Designing a minibinder against a DUF503 protein

The target was a DUF503 domain-containing protein from Bacillota, or possibly one domain of it. Each effect reported here rests on a computed assessment of a predicted interface; neither structures nor outcomes were measured.

Target sequence: MFVGICEATFRAEWVSSLKEKRMVVKSLVEKTRHKFNASVAEVDRQEEHKMLVVGFACVSNEKSHAERMLQHILDFMEKSTEAELISAEYEVY

Starting design: DERRRIERIFRLLAALIAVAQSEEQLEALLSVMQRLAEEAGYEDAWEEIKRRGEESYARRRFRRR

Structure prediction before any mutation:
């Protein structure tokens, strides 16, 4: 059993309030959670209205499948929001 | 350094454990966190996070209808 985790940072340049930011991140997290068998949550910088730091995880019986799933989830997130992906860091355990 | 990296990973895992989508995901995430906590000597903090994660998952399960 392998566990992939990733922390992805997005910038939502158009967002001008924390209320708007929270709606954007909530939508992204809920869409991603429903699409994949994955734990997904905002994990850092919650008080910054232009920054979304989202963590996610997947489990698989194969390491390469976990790595591909992390990439698929990240690709989906990029397509599911207008926020710009700034960085992503991942580990597989 | 390595301890700061492990602490960041712990915070990430704790957040993801709180929202685990299945018992399999919860157990897998807890297993990784346990291994890292044992390596770093964080066993007391790990047990509290485990308890909270298991309680959160149980509450969410009872609210599904």
């Amino acid at each position: 059993m392998f566990v992939g985790i990733c922390e992805a940072t997005f910038r939502a340049e158009w967002v001008s309030s924390l209320k708007e930011k929270r709606m954007v991140v909530k939508s992204l997290v809920e869409k991603t959670r429903h699409k994949f068998n994955a734990s997904v949550a905002e994990v850092d910088r919650q008080e910054e209205h232009k920054m979304l730091v989202v963590g996610f995880a997947c489990v698989s019986n194969e390491k390469s499948h976990a790595e591909r799933m992390l990439q698929h989830i990240l690709d989906f997130m990029e397509k599911s929001t207008e926020a710009e992906l700034i960085s992503a860091e991942y580990e597989v355990y | 350094d390595e301890r700061r990296r492990i602490e960041r990973i712990f915070r990430l895992l704790a957040a993801l454990i709180a929202v685990a989508q299945s018992e399999e995901q919860l157990e897998a995430l807890l297993s990784v966190m346990q291994r890292l906590a044992e390596e770093a000597g964080y066993e007391d903090a790990w047990e509290e996070i485990k308890r909270r994660g298991e309680e959160s998952y149980a509450r969410r399960r009872f609210r599904r209808r």

The 65-residue binder laid two helices across the target's β-strands. On helix 1, R5 and R8 formed salt bridges with target E91 and E89, respectively. Binder L12 rested against target I5, V43 and G55, and binder L16 against target S39, V40, G55 and F56. On helix 2, Q25 hydrogen-bonded to target S39 and the backbone of N37, while V32 and L36 met target Y93. Each trial made substitutions in the best binder so far, called the reference.

Trial 1. R8P and L12N, both in helix 1, were expected to hurt severely. No reliable pose emerged. Proline removed the charge that had paired with target E89 and may have distorted the helix, while asparagine put a polar amide where leucine had covered target I5 and V43.

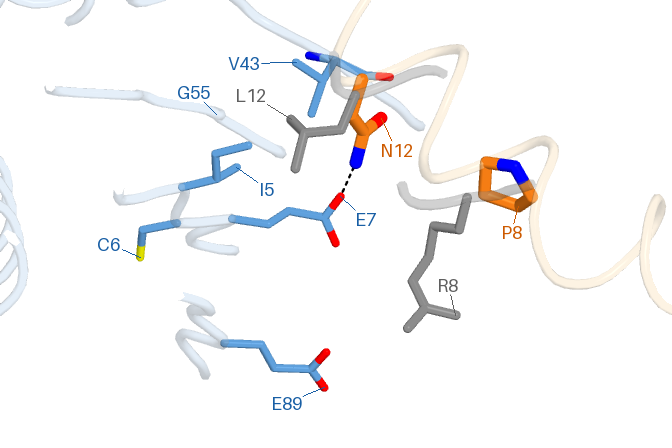
L12N and R8P are shown by target I5, V43 and E89, with old side chains gray, new ones orange and target residues blue. Here and below, any dashes link polar atoms that lie close in one sampled model; the text follows the consensus of the predictions, so the two can differ.

Trial 2. L16A with E24M was expected to hurt. Alanine made a backbone hydrogen bond to target S39 but gave up leucine's broad packing, and M24 on helix 2 settled against target M1. The binder shifted and its Q25 lost its hydrogen bonds, suggesting that leucine's bulk had helped to seat the helices.

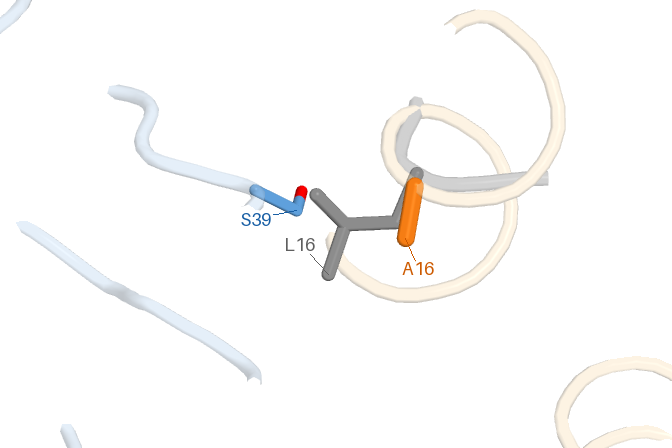
L16A appears beside target S39, with the old binder overlaid on the new pose.

Trial 3. The pair R5I and R8E was expected to hurt badly. The variant could not be placed with confidence. Both arginines had paired with target glutamates, so lost attraction, plus possible repulsion between binder E8 and target E89, offered a likely explanation.

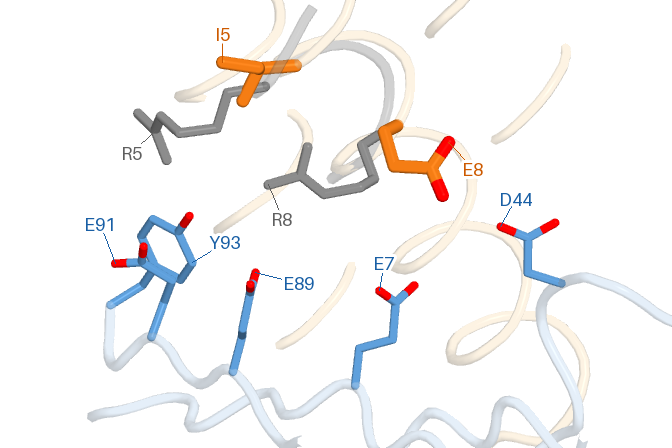
R8E and R5I are overlaid on the earlier pose near target E7, E89 and E91.

Trial 4. I9L and L16E, in helix 1, were expected to hurt greatly. The pose was uncertain. Binder I9 had only grazed the target, so the likelier cause was glutamate at position 16, where a charge would be costly to bury against the strands.

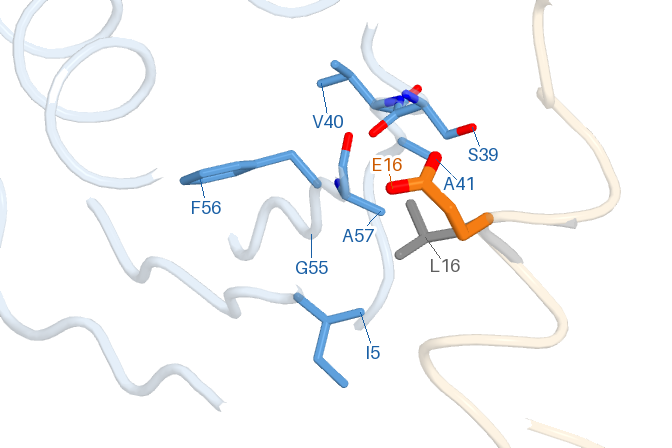
L16E is superimposed on the earlier pose by target S39, V40, G55 and F56.

Trial 5. L12I and L29M were expected to help. Isoleucine kept target V43 and exchanged I5 and G55 for E7. On helix 2, the flexible methionine packed against target S39, which leucine had only brushed. Binder R5 gained a hydrogen bond to target Y93, and binder I9 now leaned on target E91 and Y93. Neither substitution could be credited alone, and both entered the reference.

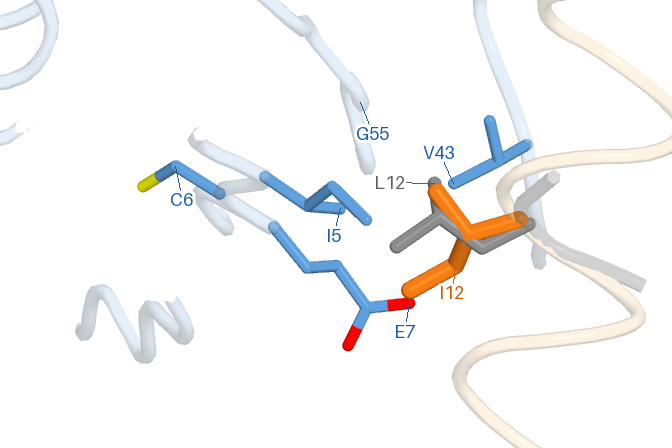
L12I is shown among target I5, E7, V43 and G55.

Trial 6. R8Q with I9Y was expected to make little difference. Glutamine replaced the salt bridges to target E7 and E89 with hydrogen bonds, and tyrosine added contact with target I5, while binder R5 lost its bond to target Y93. Gains and losses may have cancelled. The reference was kept.

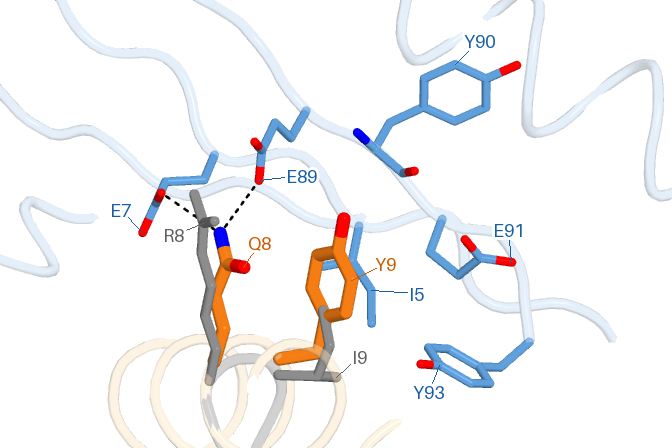
I9Y and R8Q appear with target I5, E7, E89, E91 and Y93.

Trial 7. R8G and Q25R were expected to hurt heavily. No dependable arrangement was predicted. Glycine removed the side chain that had bridged to target E7 and E89 and probably loosened helix 1. Arginine may have been too large for glutamine's place beside target N37, S39 and V59.

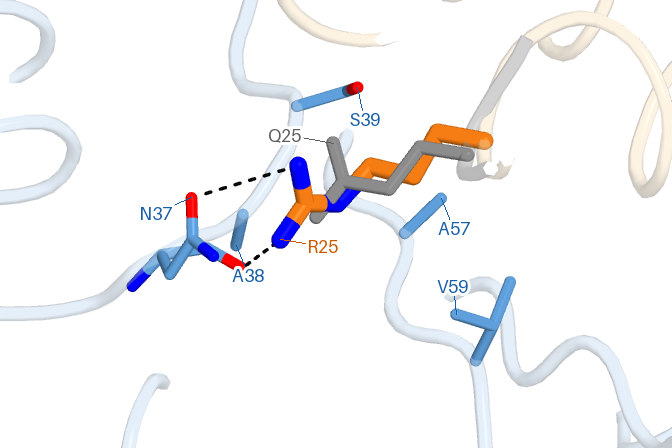
Q25R is drawn beside target N37, S39 and V59.

Trial 8. Together, I12Y and L16F were expected to hurt severely. The binder had no convincing placement. Both original side chains had lain directly on the target's strands, so aromatic rings may have been too bulky to let helix 1 sit closely.

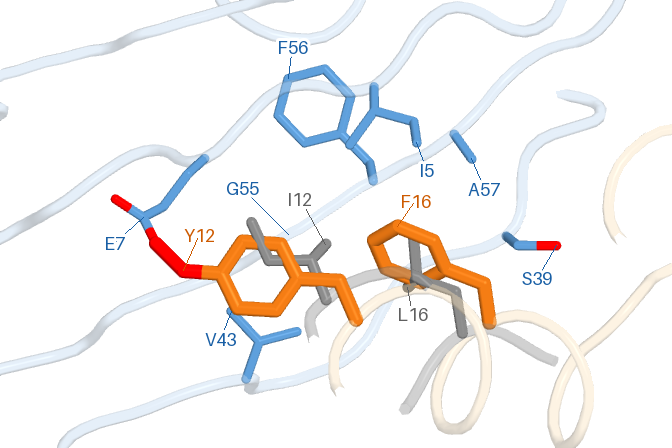
L16F and I12Y are shown with target E7, S39, V43 and F56.

Trial 9. R5F with L36I was expected to hurt. Phenylalanine could not reproduce arginine's hydrogen bond to target Y93 and scarcely reached that residue, while binder I9 lost contact with target E91. Binder I36 still met the tyrosine, pointing tentatively to position 5 as the cause.

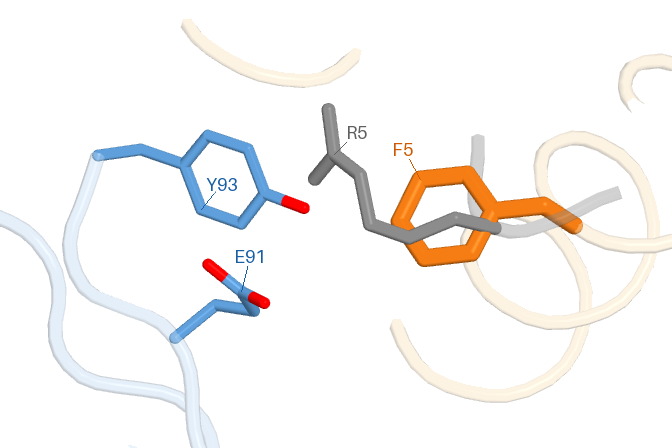
R5F appears near target E91 and Y93.

Trial 10. L16N and A28Y were expected to hurt greatly. Asparagine hydrogen-bonded to target S39 and the backbone of V40 and G55, but lost most of leucine's packing. On helix 2, tyrosine reached target M1, F2, V3 and Y93, whereas alanine had met V59. Binder Q25 lost its bonds to target N37. The new polar contacts apparently did not repay these losses.

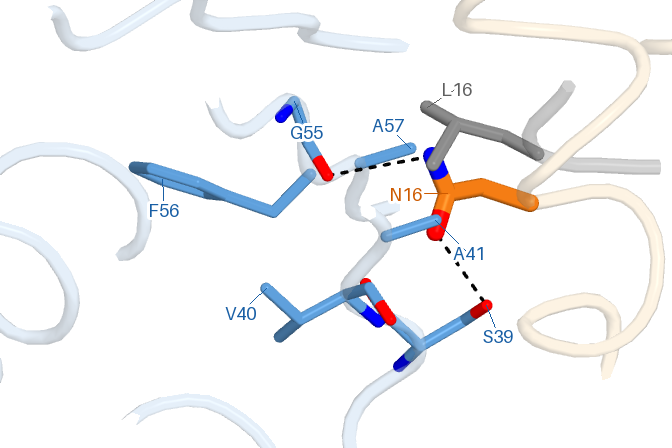
L16N is shown against target S39, V40 and G55.

Trial 11. The substitutions L16Q and L36K were expected to hurt badly. No trustworthy pose was available to explain this. Both replaced a leucine with a polar or charged side chain, plausibly weakening hydrophobic packing around target F56 and Y93, respectively.

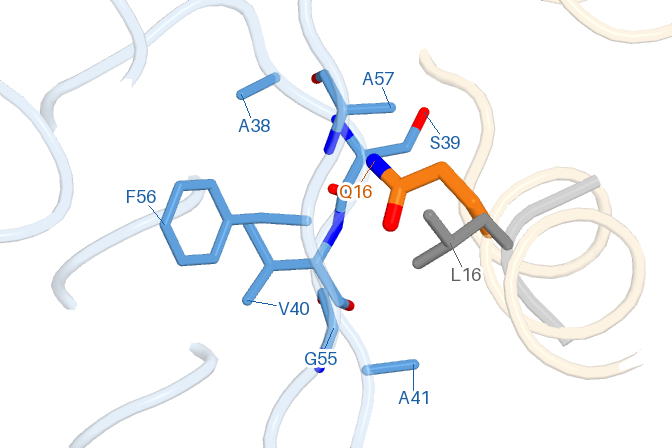
L16Q is overlaid on the earlier pose near target S39, A41 and F56.

Trial 12. R8Y, with the reversion I12L, was expected to hurt. Tyrosine touched and hydrogen-bonded to target E7 in place of arginine's salt bridges, and leucine retained only target V43. Binder R5, I9 and L16 also lost contacts, suggesting a poorer fit along helix 1.

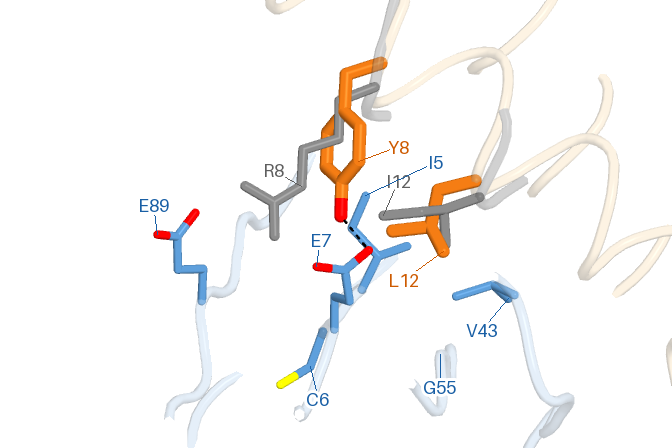
I12L and R8Y are drawn with target E7, V43 and E89.

Trial 13. L16R and Q25E were expected to hurt severely. Arginine kept only target S39 from leucine's patch, and glutamate lost glutamine's hydrogen bonds. The binder moved, its R4 pairing with target D44 while its I9 left target E91 and Y93. The cost of burying charges may have driven the shift.

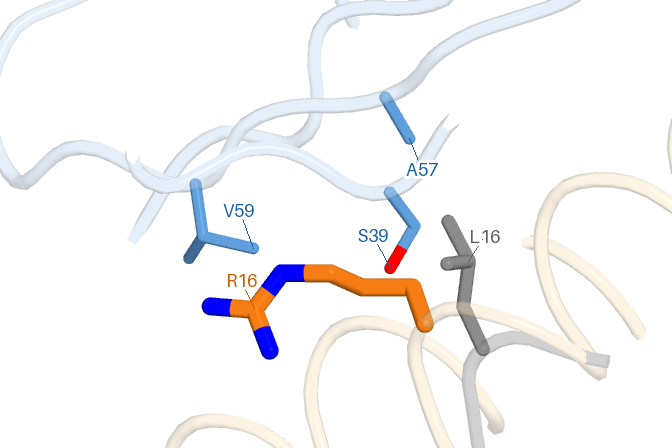
L16R appears by target S39, A57 and V59, with the old binder superimposed on the new pose.

Trial 14. F10M with Q25L was expected to help. Leucine traded glutamine's hydrogen bonds for packing across target A38, S39, A57, C58 and V59. Binder L16 gained a backbone hydrogen bond to target S39 and binder E24 met target V59, although binder I9 lost target E91. Position 10 had no consistent target contact before or after, so a better nonpolar fit at 25 was the likelier, though unisolated, cause. Both substitutions joined the reference.

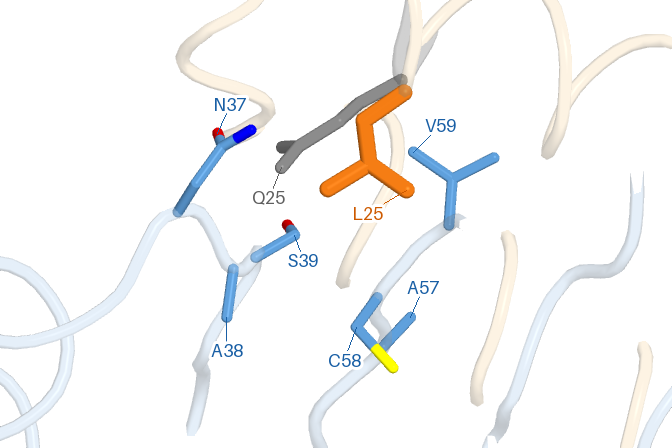
Q25L is shown among target A38, S39, A57, C58 and V59.

Trial 15. Q21Y, in the loop between the helices, and V32F were expected to hurt heavily. Tyrosine met target N37 and A38 instead of R33, and phenylalanine kept target Y93 but lost V3. Despite new contacts elsewhere, binder L16 lost target A41 and its backbone bond to S39. The larger rings may have disturbed the seating of the helices.

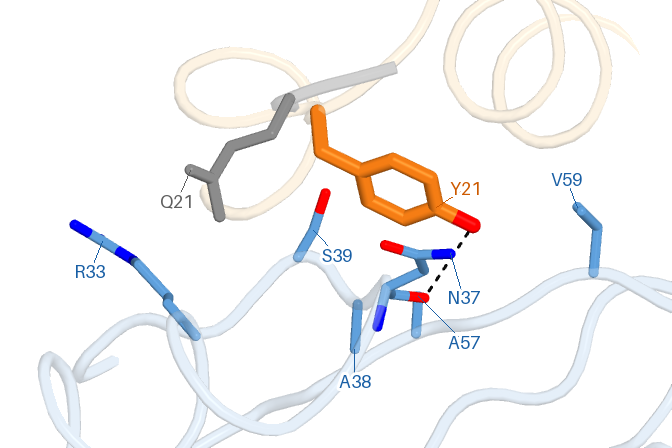
Q21Y is drawn near target R33, N37 and A38.

Trial 16. I12S and V32I were expected to hurt. Both positions kept their partners, and serine added a hydrogen bond to target E7. However, binder L16 lost target A57 and binder L36 lost target Y93, so the changes in size may have unsettled neighbouring packing.

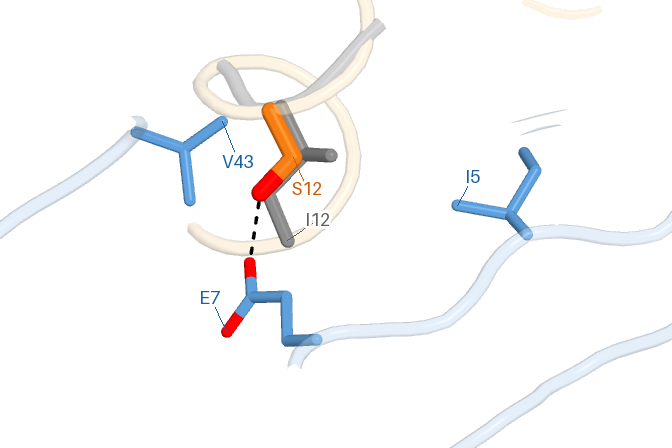
I12S appears with target I5, E7 and V43.

Trial 17. Combining I9T with L36M was expected to hurt. Threonine stayed against target Y93 and added a hydrogen bond, but methionine only skimmed the ring that leucine had packed against. Nonpolar cover of this tyrosine seemed to matter more than the extra bond.

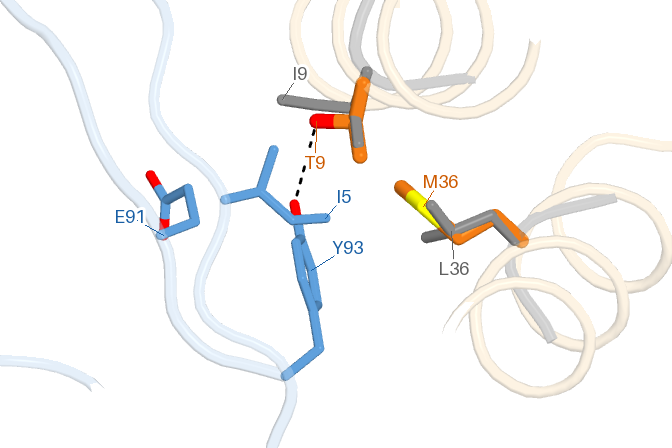
I9T and L36M are shown by target I5, E91 and Y93.

Trial 18. A15S and L25N were expected to hurt. Position 15 on helix 1 remained a marginal contact, while asparagine kept only target V59 from leucine's patch. Binder E24 lost its packing, and binder L16 its backbone bond to target S39. This was consistent with a preference for a larger nonpolar side chain at 25.

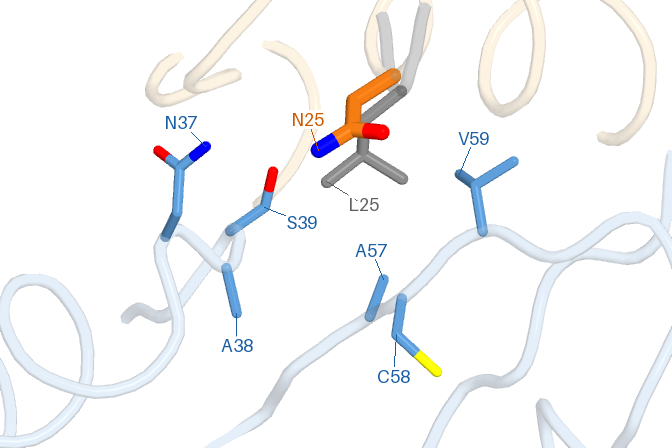
L25N is drawn beside target A38, S39, A57 and V59.

The best design came from trial 14. It carried F10M, L12I, Q25L and L29M, and its confidently predicted interface ranked far above that of the start.

Final design: DERRRIERIMRILAALIAVAQSEELLEAMLSVMQRLAEEAGYEDAWEEIKRRGEESYARRRFRRR

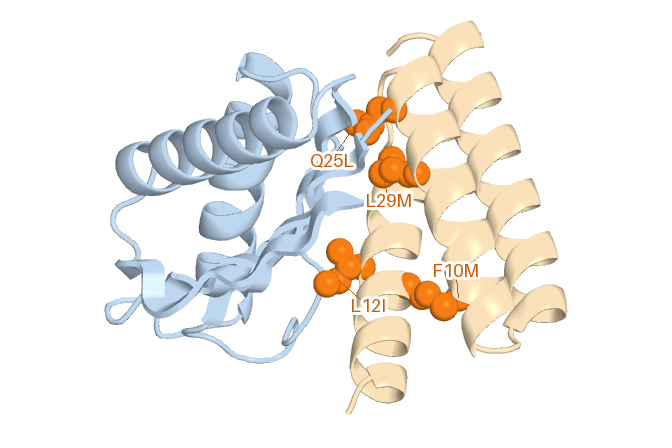
The final complex shows the target in pale blue, the binder in pale orange and the side chains changed from the start as orange spheres.

The predictions favored medium-sized aliphatic side chains against this target's strands, although paired substitutions make each assignment an inference. Binder L16 and L25 carried the broadest packing, over target A38 to A41 and G55 to V59. Around them, the favored binder placed I12 on target E7 and V43, M29 on target S39, and I9, V32 and L36 on target Y93. Arginines at binder positions 5 and 8 suited the target's acidic patch of E7, E89 and E91, though glutamine at 8 was tolerated alongside I9Y.

Every variant that replaced binder L16 fared worse, whether the new side chain was small, polar, charged or aromatic. The predictions also disfavored variants with proline, glycine or glutamate at 8, polar residues at 12, charges at 25, or aromatic rings at 12, 21 or 32. On this surface, they generally preferred close nonpolar packing to added side-chain hydrogen bonds.